Substitutions in a minibinder against a Limnohabitans fimbrial assembly protein

The target is a fimbrial assembly protein from an unclassified Limnohabitans, possibly just one domain of it.

Target sequence: MLAAGGLSVLAGQTEQLKLQTQKVQNQLAESKRAAQTRQQQQMDLQLVGQQLRQLTHLKSQQEAWVEMQSSLLDVIPGQGVRLQRLQVEAGRIDLQGHAAHVPAMSLVAQMLAERWGTPLHLQSVETGGAATGASAFSFAWQGQWSALDLGPGPSRKGQP

Starting binder, the initial parent sequence: MSEEDREERRRLEREIVKDTVKKYIKQFEQLIKIAKEMGKEELVKELEEKLEILKEIKKEEEITQESVRKFVELQKYMMEVLVELLA

Backbone model:
């Protein structure tokens, strides 16, 4: 009878330890799920923030590009200057073309620089062949227009 | 993130997209006018196709990755148009 009473007490203590262990395991599982939920919410907010920054960059970049393009359409026609190449890379703008004479080339560069708020640097100038006559000079200008550079490109881990 | 926060984000995105699209549309309409005056009929057709893409994007309720990609491609295309018109 006394040995049976001792076994009953041990069985009761074992069952209570099992219940406490299960409770602790359940609390740990809840804590882990809460941490996973917070991490997912943080990742979602980072993704949303990145998308909004990309849209804002697109809007700001488009506004600058509209001005760049409007300036070219307003300034170049009728001045004896013709475009051959236009490239924009990381806020650097490269212009290549032909001019009938140096004063036309200088005037167009000055007008564009004033509208863009950045100087255009003459990178090269070459005289055309006498046989063509229509466009006596080939030029290359380079400017830095920071409004066109709104940050690193969207391709961080692969091709666009 | 609450549903109210998600709805406000979507509203801001639509506003930014629509404002950007309106500026693109005006710019393409100007380029079409110039291309018509110069008699560049194939360029006019290309520009009108791009304008229709912009009008479809304007109707979208939510921005997509495809719409962002289209804006970047349209920007590159416009540089080519400017060179052609000012050559």

All structures and binding outcomes here are predicted, not measured.

Variant 1. Binder Lys23 forms a salt bridge with target Glu63, Gln75 rests on target Trp65, and Leu82 meets target Gln69, Leu73 and Leu86. Is the effect of p.Lys23Tyr + p.Gln75Phe + p.Leu82Trp on affinity positive, negative or null? Result: Strongly negative, as predicted. No reliable pose emerges, so any explanation is tentative, but the aromatic rings may crowd the interface.

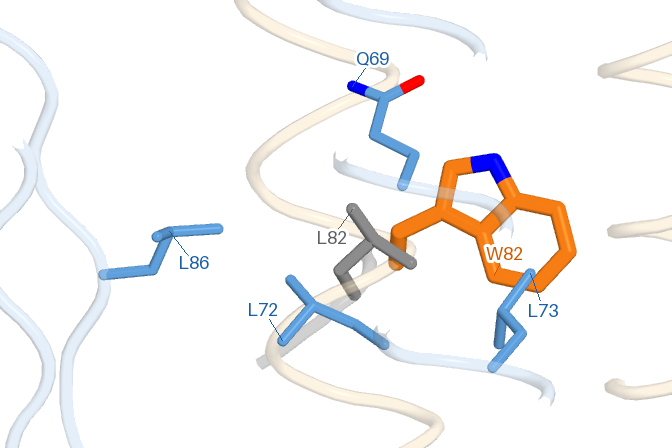
p.Leu82Trp, overlaid on the parent's pose, by target Gln69, Leu72, Leu73 and Leu86, with the old side chain gray, the new orange and target residues blue. Only one of the repeated predictions is pictured each time, with dashes for its possible hydrogen bonds; some don't hold up in repeat predictions, and the text doesn't count them.

Variant 2. Binder Met1 has no steady partner, while Met78 and Leu82, in helix 3, share target Gln69. Is p.Met1Lys + p.Met78Arg + p.Leu82Thr a good or bad idea for binding? Result: A bad idea; predicted binding drops. Arg78 hydrogen-bonds to target Gln69, while Thr82 trades target Leu86 for Leu72. Small, polar threonine probably suits this leucine-rich patch poorly.

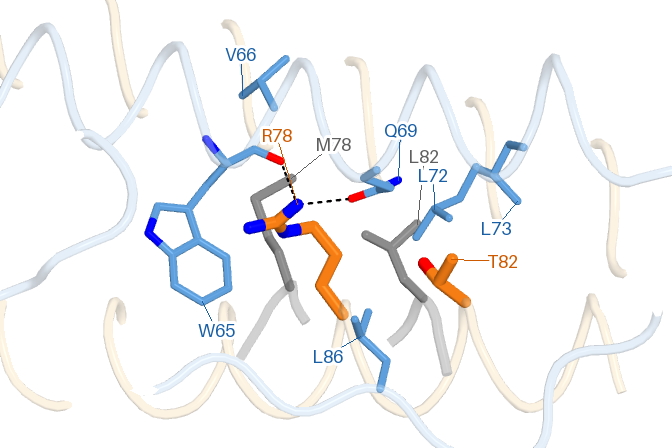
p.Leu82Thr and p.Met78Arg with target Trp65, Val66, Gln69, Leu72, Leu73 and Leu86.

Variant 3. Binder Leu31 grazes target Leu73, Leu82 packs against it, and terminal Ala87 brushes target Arg82 and Leu83. Is p.Leu31Ile + p.Leu82Met + p.Ala87Val a weaker or stronger partner? Result: Much weaker, the prediction suggests. Ile31 and Val87 pack more closely, but Met82 misses target Leu86. The binder shifts, and its Gln27 leaves target Val66 and Gln69, losses that may outweigh the local gains.

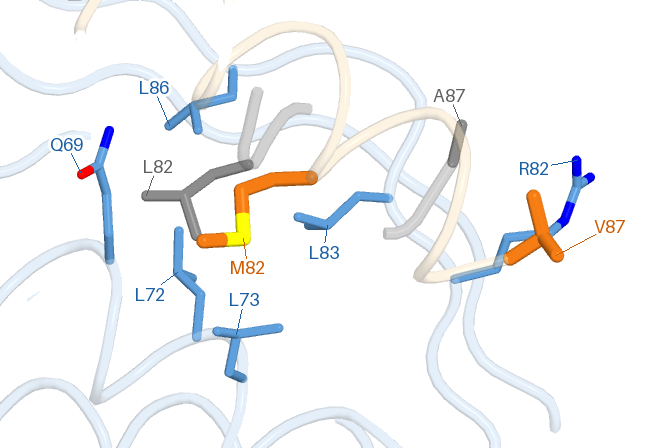
p.Leu82Met and p.Ala87Val with target Gln69, Leu72, Leu73, Arg82, Leu83 and Leu86.

Variant 4. Binder Met1 is free and Lys23 pairs with target Glu63. Binder Leu86 nestles among target Leu72, Leu73, Ile76, Pro77 and Leu83, hydrogen-bonding backbone to backbone with the last. Is p.Met1Lys + p.Lys23Ala + p.Leu86Val affinity-enhancing, affinity-reducing or neutral? Result: Affinity-reducing, by prediction. Ala23 touches target Gln62 but cannot form the salt bridge. Val86 loses the backbone bond and target Leu72 and Pro77, so it may be too short for this pocket.

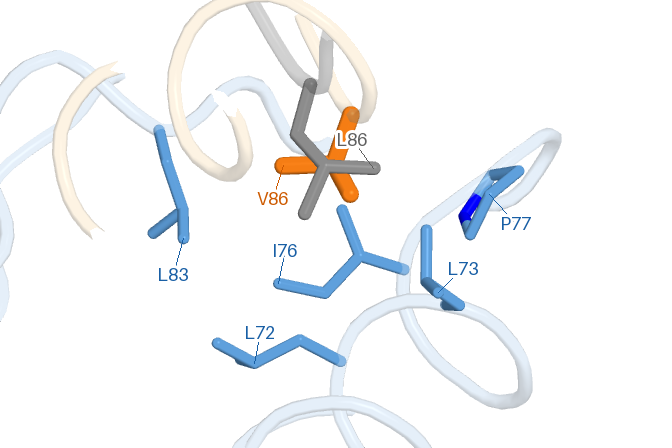
p.Leu86Val with target Leu72, Leu73, Ile76, Pro77 and Leu83.

Variant 5. Binder Gln75, in helix 3, lies against target Trp65. Should p.Gln75Pro be avoided? Result: Not necessarily; it is predicted to be roughly neutral, and the parent sequence stays. Pro75 keeps target Trp65 and adds Leu150. That nonpolar packing may offset the strain proline usually brings to a helix.

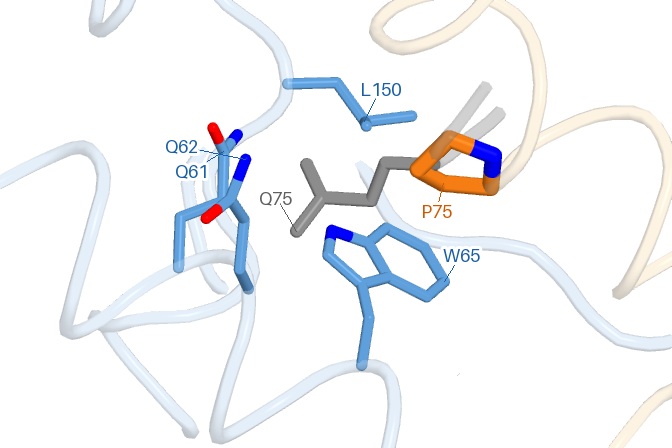
p.Gln75Pro with target Gln61, Gln62, Trp65 and Leu150.

Variant 6. Binder Tyr24 packs against and hydrogen-bonds to target Gln62, binder Gln65 has no steady partner, and Leu82 occupies the leucine-rich patch. What effect does p.Tyr24His + p.Gln65Met + p.Leu82Arg have on affinity? Result: A sharply negative one, in the model. There is no trustworthy pose to inspect. Burying arginine's charge among leucines is one plausible cause.

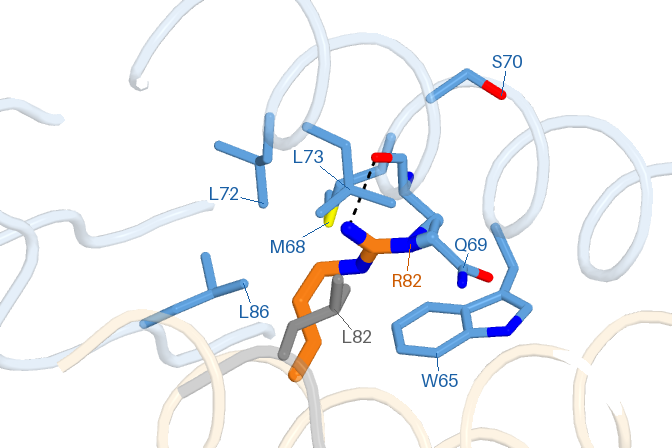
p.Leu82Arg with target Trp65, Met68, Gln69, Ser70, Leu72, Leu73 and Leu86.

Variant 7. Binder Ile16 contacts target Leu55, Met79 meets target Trp65, Leu86 and Val88, and Leu82 shares that target Leu86. Is p.Ile16Pro + p.Met79Val + p.Leu82Asn a good idea? Result: A bad one; computed binding falls steeply. The placement is again uncertain. Proline may distort helix 1, while valine and asparagine would offer less hydrophobic surface from helix 3.

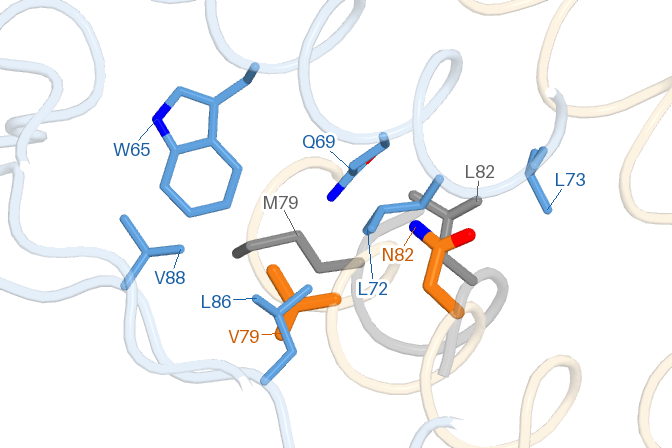
p.Met79Val and p.Leu82Asn with target Trp65, Gln69, Leu72, Leu73, Leu86 and Val88.

Variant 8. Binder Glu13 lies on target Leu55, Lys58 in helix 2 has no steady partner, and Met79 sits by target Trp65. Does p.Glu13Phe + p.Lys58Glu + p.Met79Leu make a weaker or stronger partner? Result: Stronger, by prediction, and this becomes the parent sequence. Phe13 puts a ring in place of a charge against target Leu55. Leu79 retains methionine's partners and adds target Met68, binder Met78 gains target Trp65, and Glu58 remains free. Better hydrophobic matching is the likely reason, though no substitution can be credited alone.

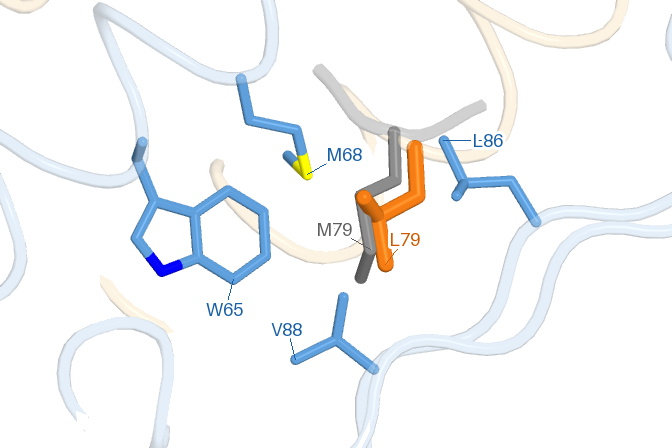
p.Met79Leu with target Trp65, Met68, Leu86 and Val88.

Variant 9. Binder Phe13 covers target Leu55, Leu82 spans target Gln69, Leu73 and Leu86, and Ala87 skims the target strand. Would you classify p.Phe13Trp + p.Leu82Met + p.Ala87Leu as enhancing, reducing or neutral? Result: Strongly affinity-reducing, as modelled. Trp13 adds target Leu58 and Leu87 makes only glancing contact. As in variant 3, the pose moves and Met82 loses target Leu86, suggesting that shape matters here as well as hydrophobicity.

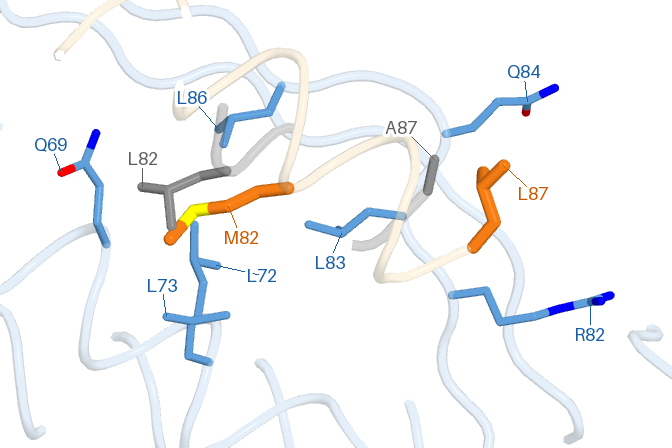
p.Leu82Met and p.Ala87Leu with target Gln69, Leu72, Leu73, Arg82, Leu83, Gln84 and Leu86.

Variant 10. Binder Ile16 touches target Leu55, Ile34 touches target Leu73, and Val83 lies along target Gln84, Arg85 and Leu86. Should p.Ile16Tyr + p.Ile34Asn + p.Val83Ile be avoided? Result: Yes, predicted binding drops sharply. Tyr16 adds target Lys59 and Ile83 adds target Leu83, while polar Asn34 scarcely reaches target Leu73. Lost hydrophobic cover may contribute, but the contacts do not explain so large a fall.

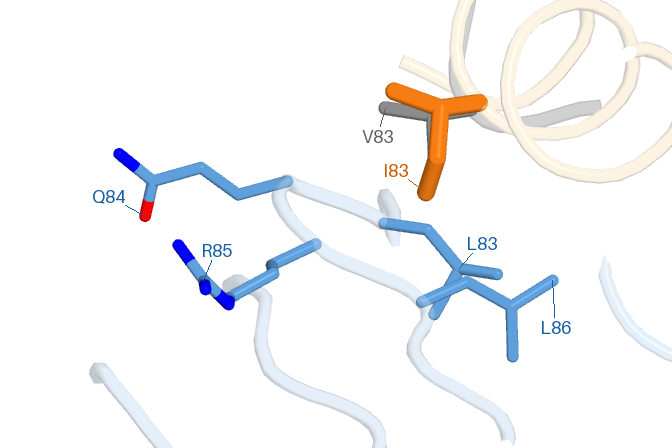
p.Val83Ile with target Leu83, Gln84, Arg85 and Leu86.

Variant 11. Binder Arg9, early in helix 1, rests on target Val48. Is the effect of p.Arg9Ile positive, negative or null? Result: Positive for predicted affinity, and this becomes the parent sequence. Ile9 packs against target Gln51 and Pro160. The binder repositions, bringing its Met1, Asp5 and Arg10 onto target Leu47, Val48 and Pro160 respectively, although its Gln27 leaves target Gln69. A compact, uncharged side chain probably lets this end of the helix settle against the target.

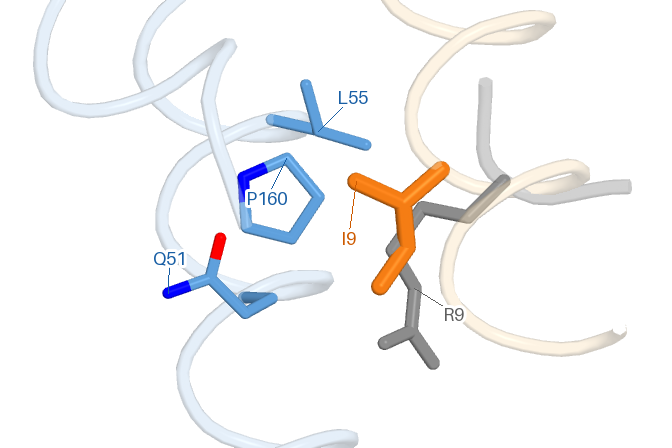
p.Arg9Ile, with the old binder overlaid on the new pose, by target Gln51, Leu55 and Pro160.

Variant 12. Binder Gln27 hydrogen-bonds to the backbone of target Val66, Met78 contacts target Gln69, and Ala87 brushes the strand. Good idea or bad: p.Gln27Phe + p.Met78Tyr + p.Ala87Glu? Result: Bad; expected binding declines. Tyr78 and Glu87 keep their predecessors' partners. Phe27 packs on target Val66 and Ser70 but cannot supply the hydrogen bond. Binder Arg10, Leu31 and Gln75 also lose packing, perhaps because the rings disturb the fit.

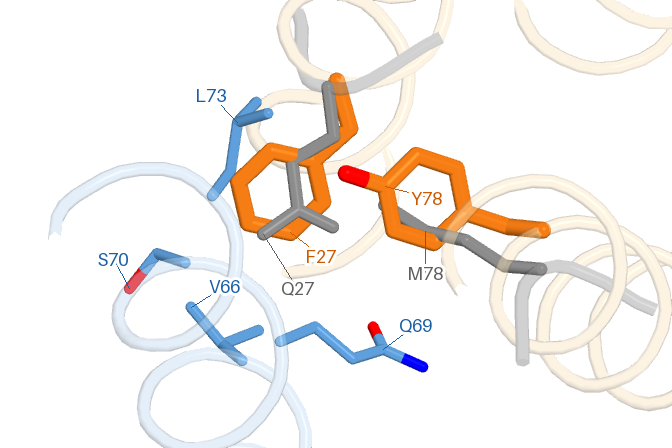
p.Gln27Phe and p.Met78Tyr with target Val66, Gln69, Ser70 and Leu73.

Variant 13. Binder Phe13 now spans target Leu55 and Leu58, while binder Leu82 and Leu86 lie between the target's helix and strand. Is p.Phe13Trp + p.Leu82Val + p.Leu86Met a weaker or stronger partner? Result: Weaker, according to the model. Trp13 loses target Leu58, Val82 gives up target Gln69 and Leu86 while gaining Leu72, and Met86 loses target Leu72 but keeps its backbone bond. Each replacement is hydrophobic, which points to a poorer fit in shape.

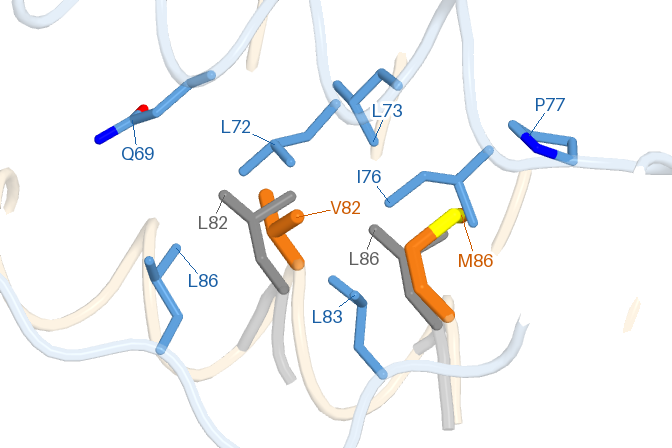
p.Leu86Met and p.Leu82Val with target Gln69, Leu72, Leu73, Ile76, Pro77, Leu83 and Leu86.

Variant 14. Binder Ile16 meets target Leu55, Leu58 and Lys59, Val68 touches target Pro154, and Met78 touches target Gln69. Is p.Ile16Gln + p.Val68Ser + p.Met78His enhancing, reducing or neutral? Result: About neutral in predicted affinity, so it is not carried forward. Gln16 keeps isoleucine's partners and hydrogen-bonds to target Gln62, His78 hydrogen-bonds to target Trp65 and Gln69, and Ser68 loses contact. The new polar bonds may balance the lost packing.

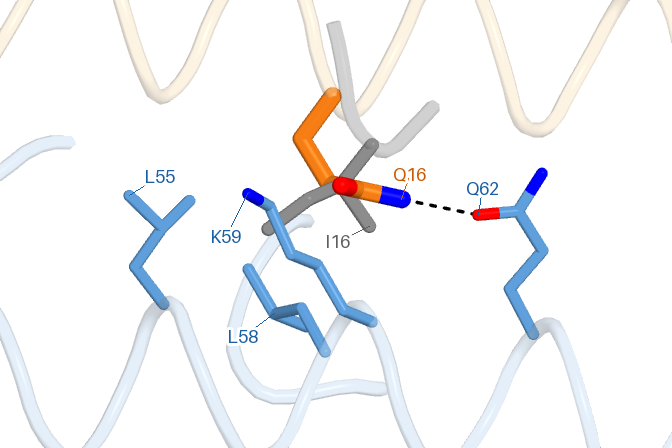
p.Ile16Gln with target Leu55, Leu58, Lys59 and Gln62.

Variant 15. Binder Ile16 still sits against target Leu55, Leu58 and Lys59. Should p.Ile16Ser be avoided? Result: Yes, modelled binding drops. Ser16 only grazes target Leu55 and Lys59, and binder Met1, Asp5 and Arg10 lose the packing gained in variant 11. Since glutamine is tolerated in variant 14, serine's short reach seems a likelier problem than its polarity.

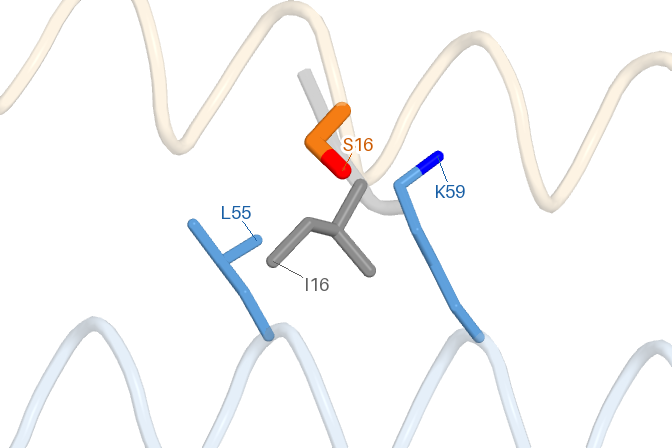
p.Ile16Ser, with the old binder overlaid on the new pose, by target Leu55 and Lys59.

The best design is variant 11, which carries p.Arg9Ile + p.Glu13Phe + p.Lys58Glu + p.Met79Leu. Its modelled interface is confident, and it is predicted to bind far better than the starting binder.

Final sequence: MSEEDREEIRRLFREIVKDTVKKYIKQFEQLIKIAKEMGKEELVKELEEKLEILKEIEKEEEITQESVRKFVELQKYMLEVLVELLA

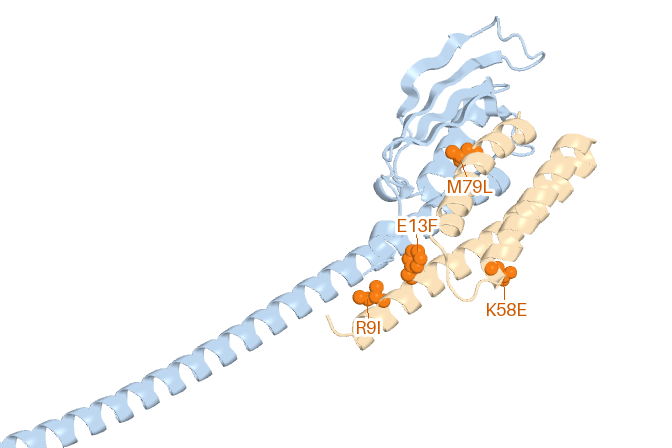
The final complex, with the target pale blue, the binder pale orange and side chains that differ from the start as orange spheres.

The predictions favor hydrophobic side chains of the right shape in two regions. On binder helix 1, these are isoleucine at 9 against target Gln51 and Pro160, phenylalanine at 13 over target Leu55 and Leu58, and a side chain at 16 long enough to pack on those leucines. Further along, binder Tyr24 and Gln27 hydrogen-bond to target Gln69 and the Val66 backbone.

On binder helix 3, they favor leucines at 79, 82 and 86, filling the surface between the target's helix (Trp65 to Ile76) and strand (Leu83 to Val88). Binder Val83 lies along that strand, and binder Leu86 keeps its backbone bond to target Leu83. Positions 75 and 78 appear more forgiving.

The predictions argue against serine at binder position 16 and against replacing binder Leu82 or Leu86. Every variant that changes either leucine fares worse, though always alongside other substitutions.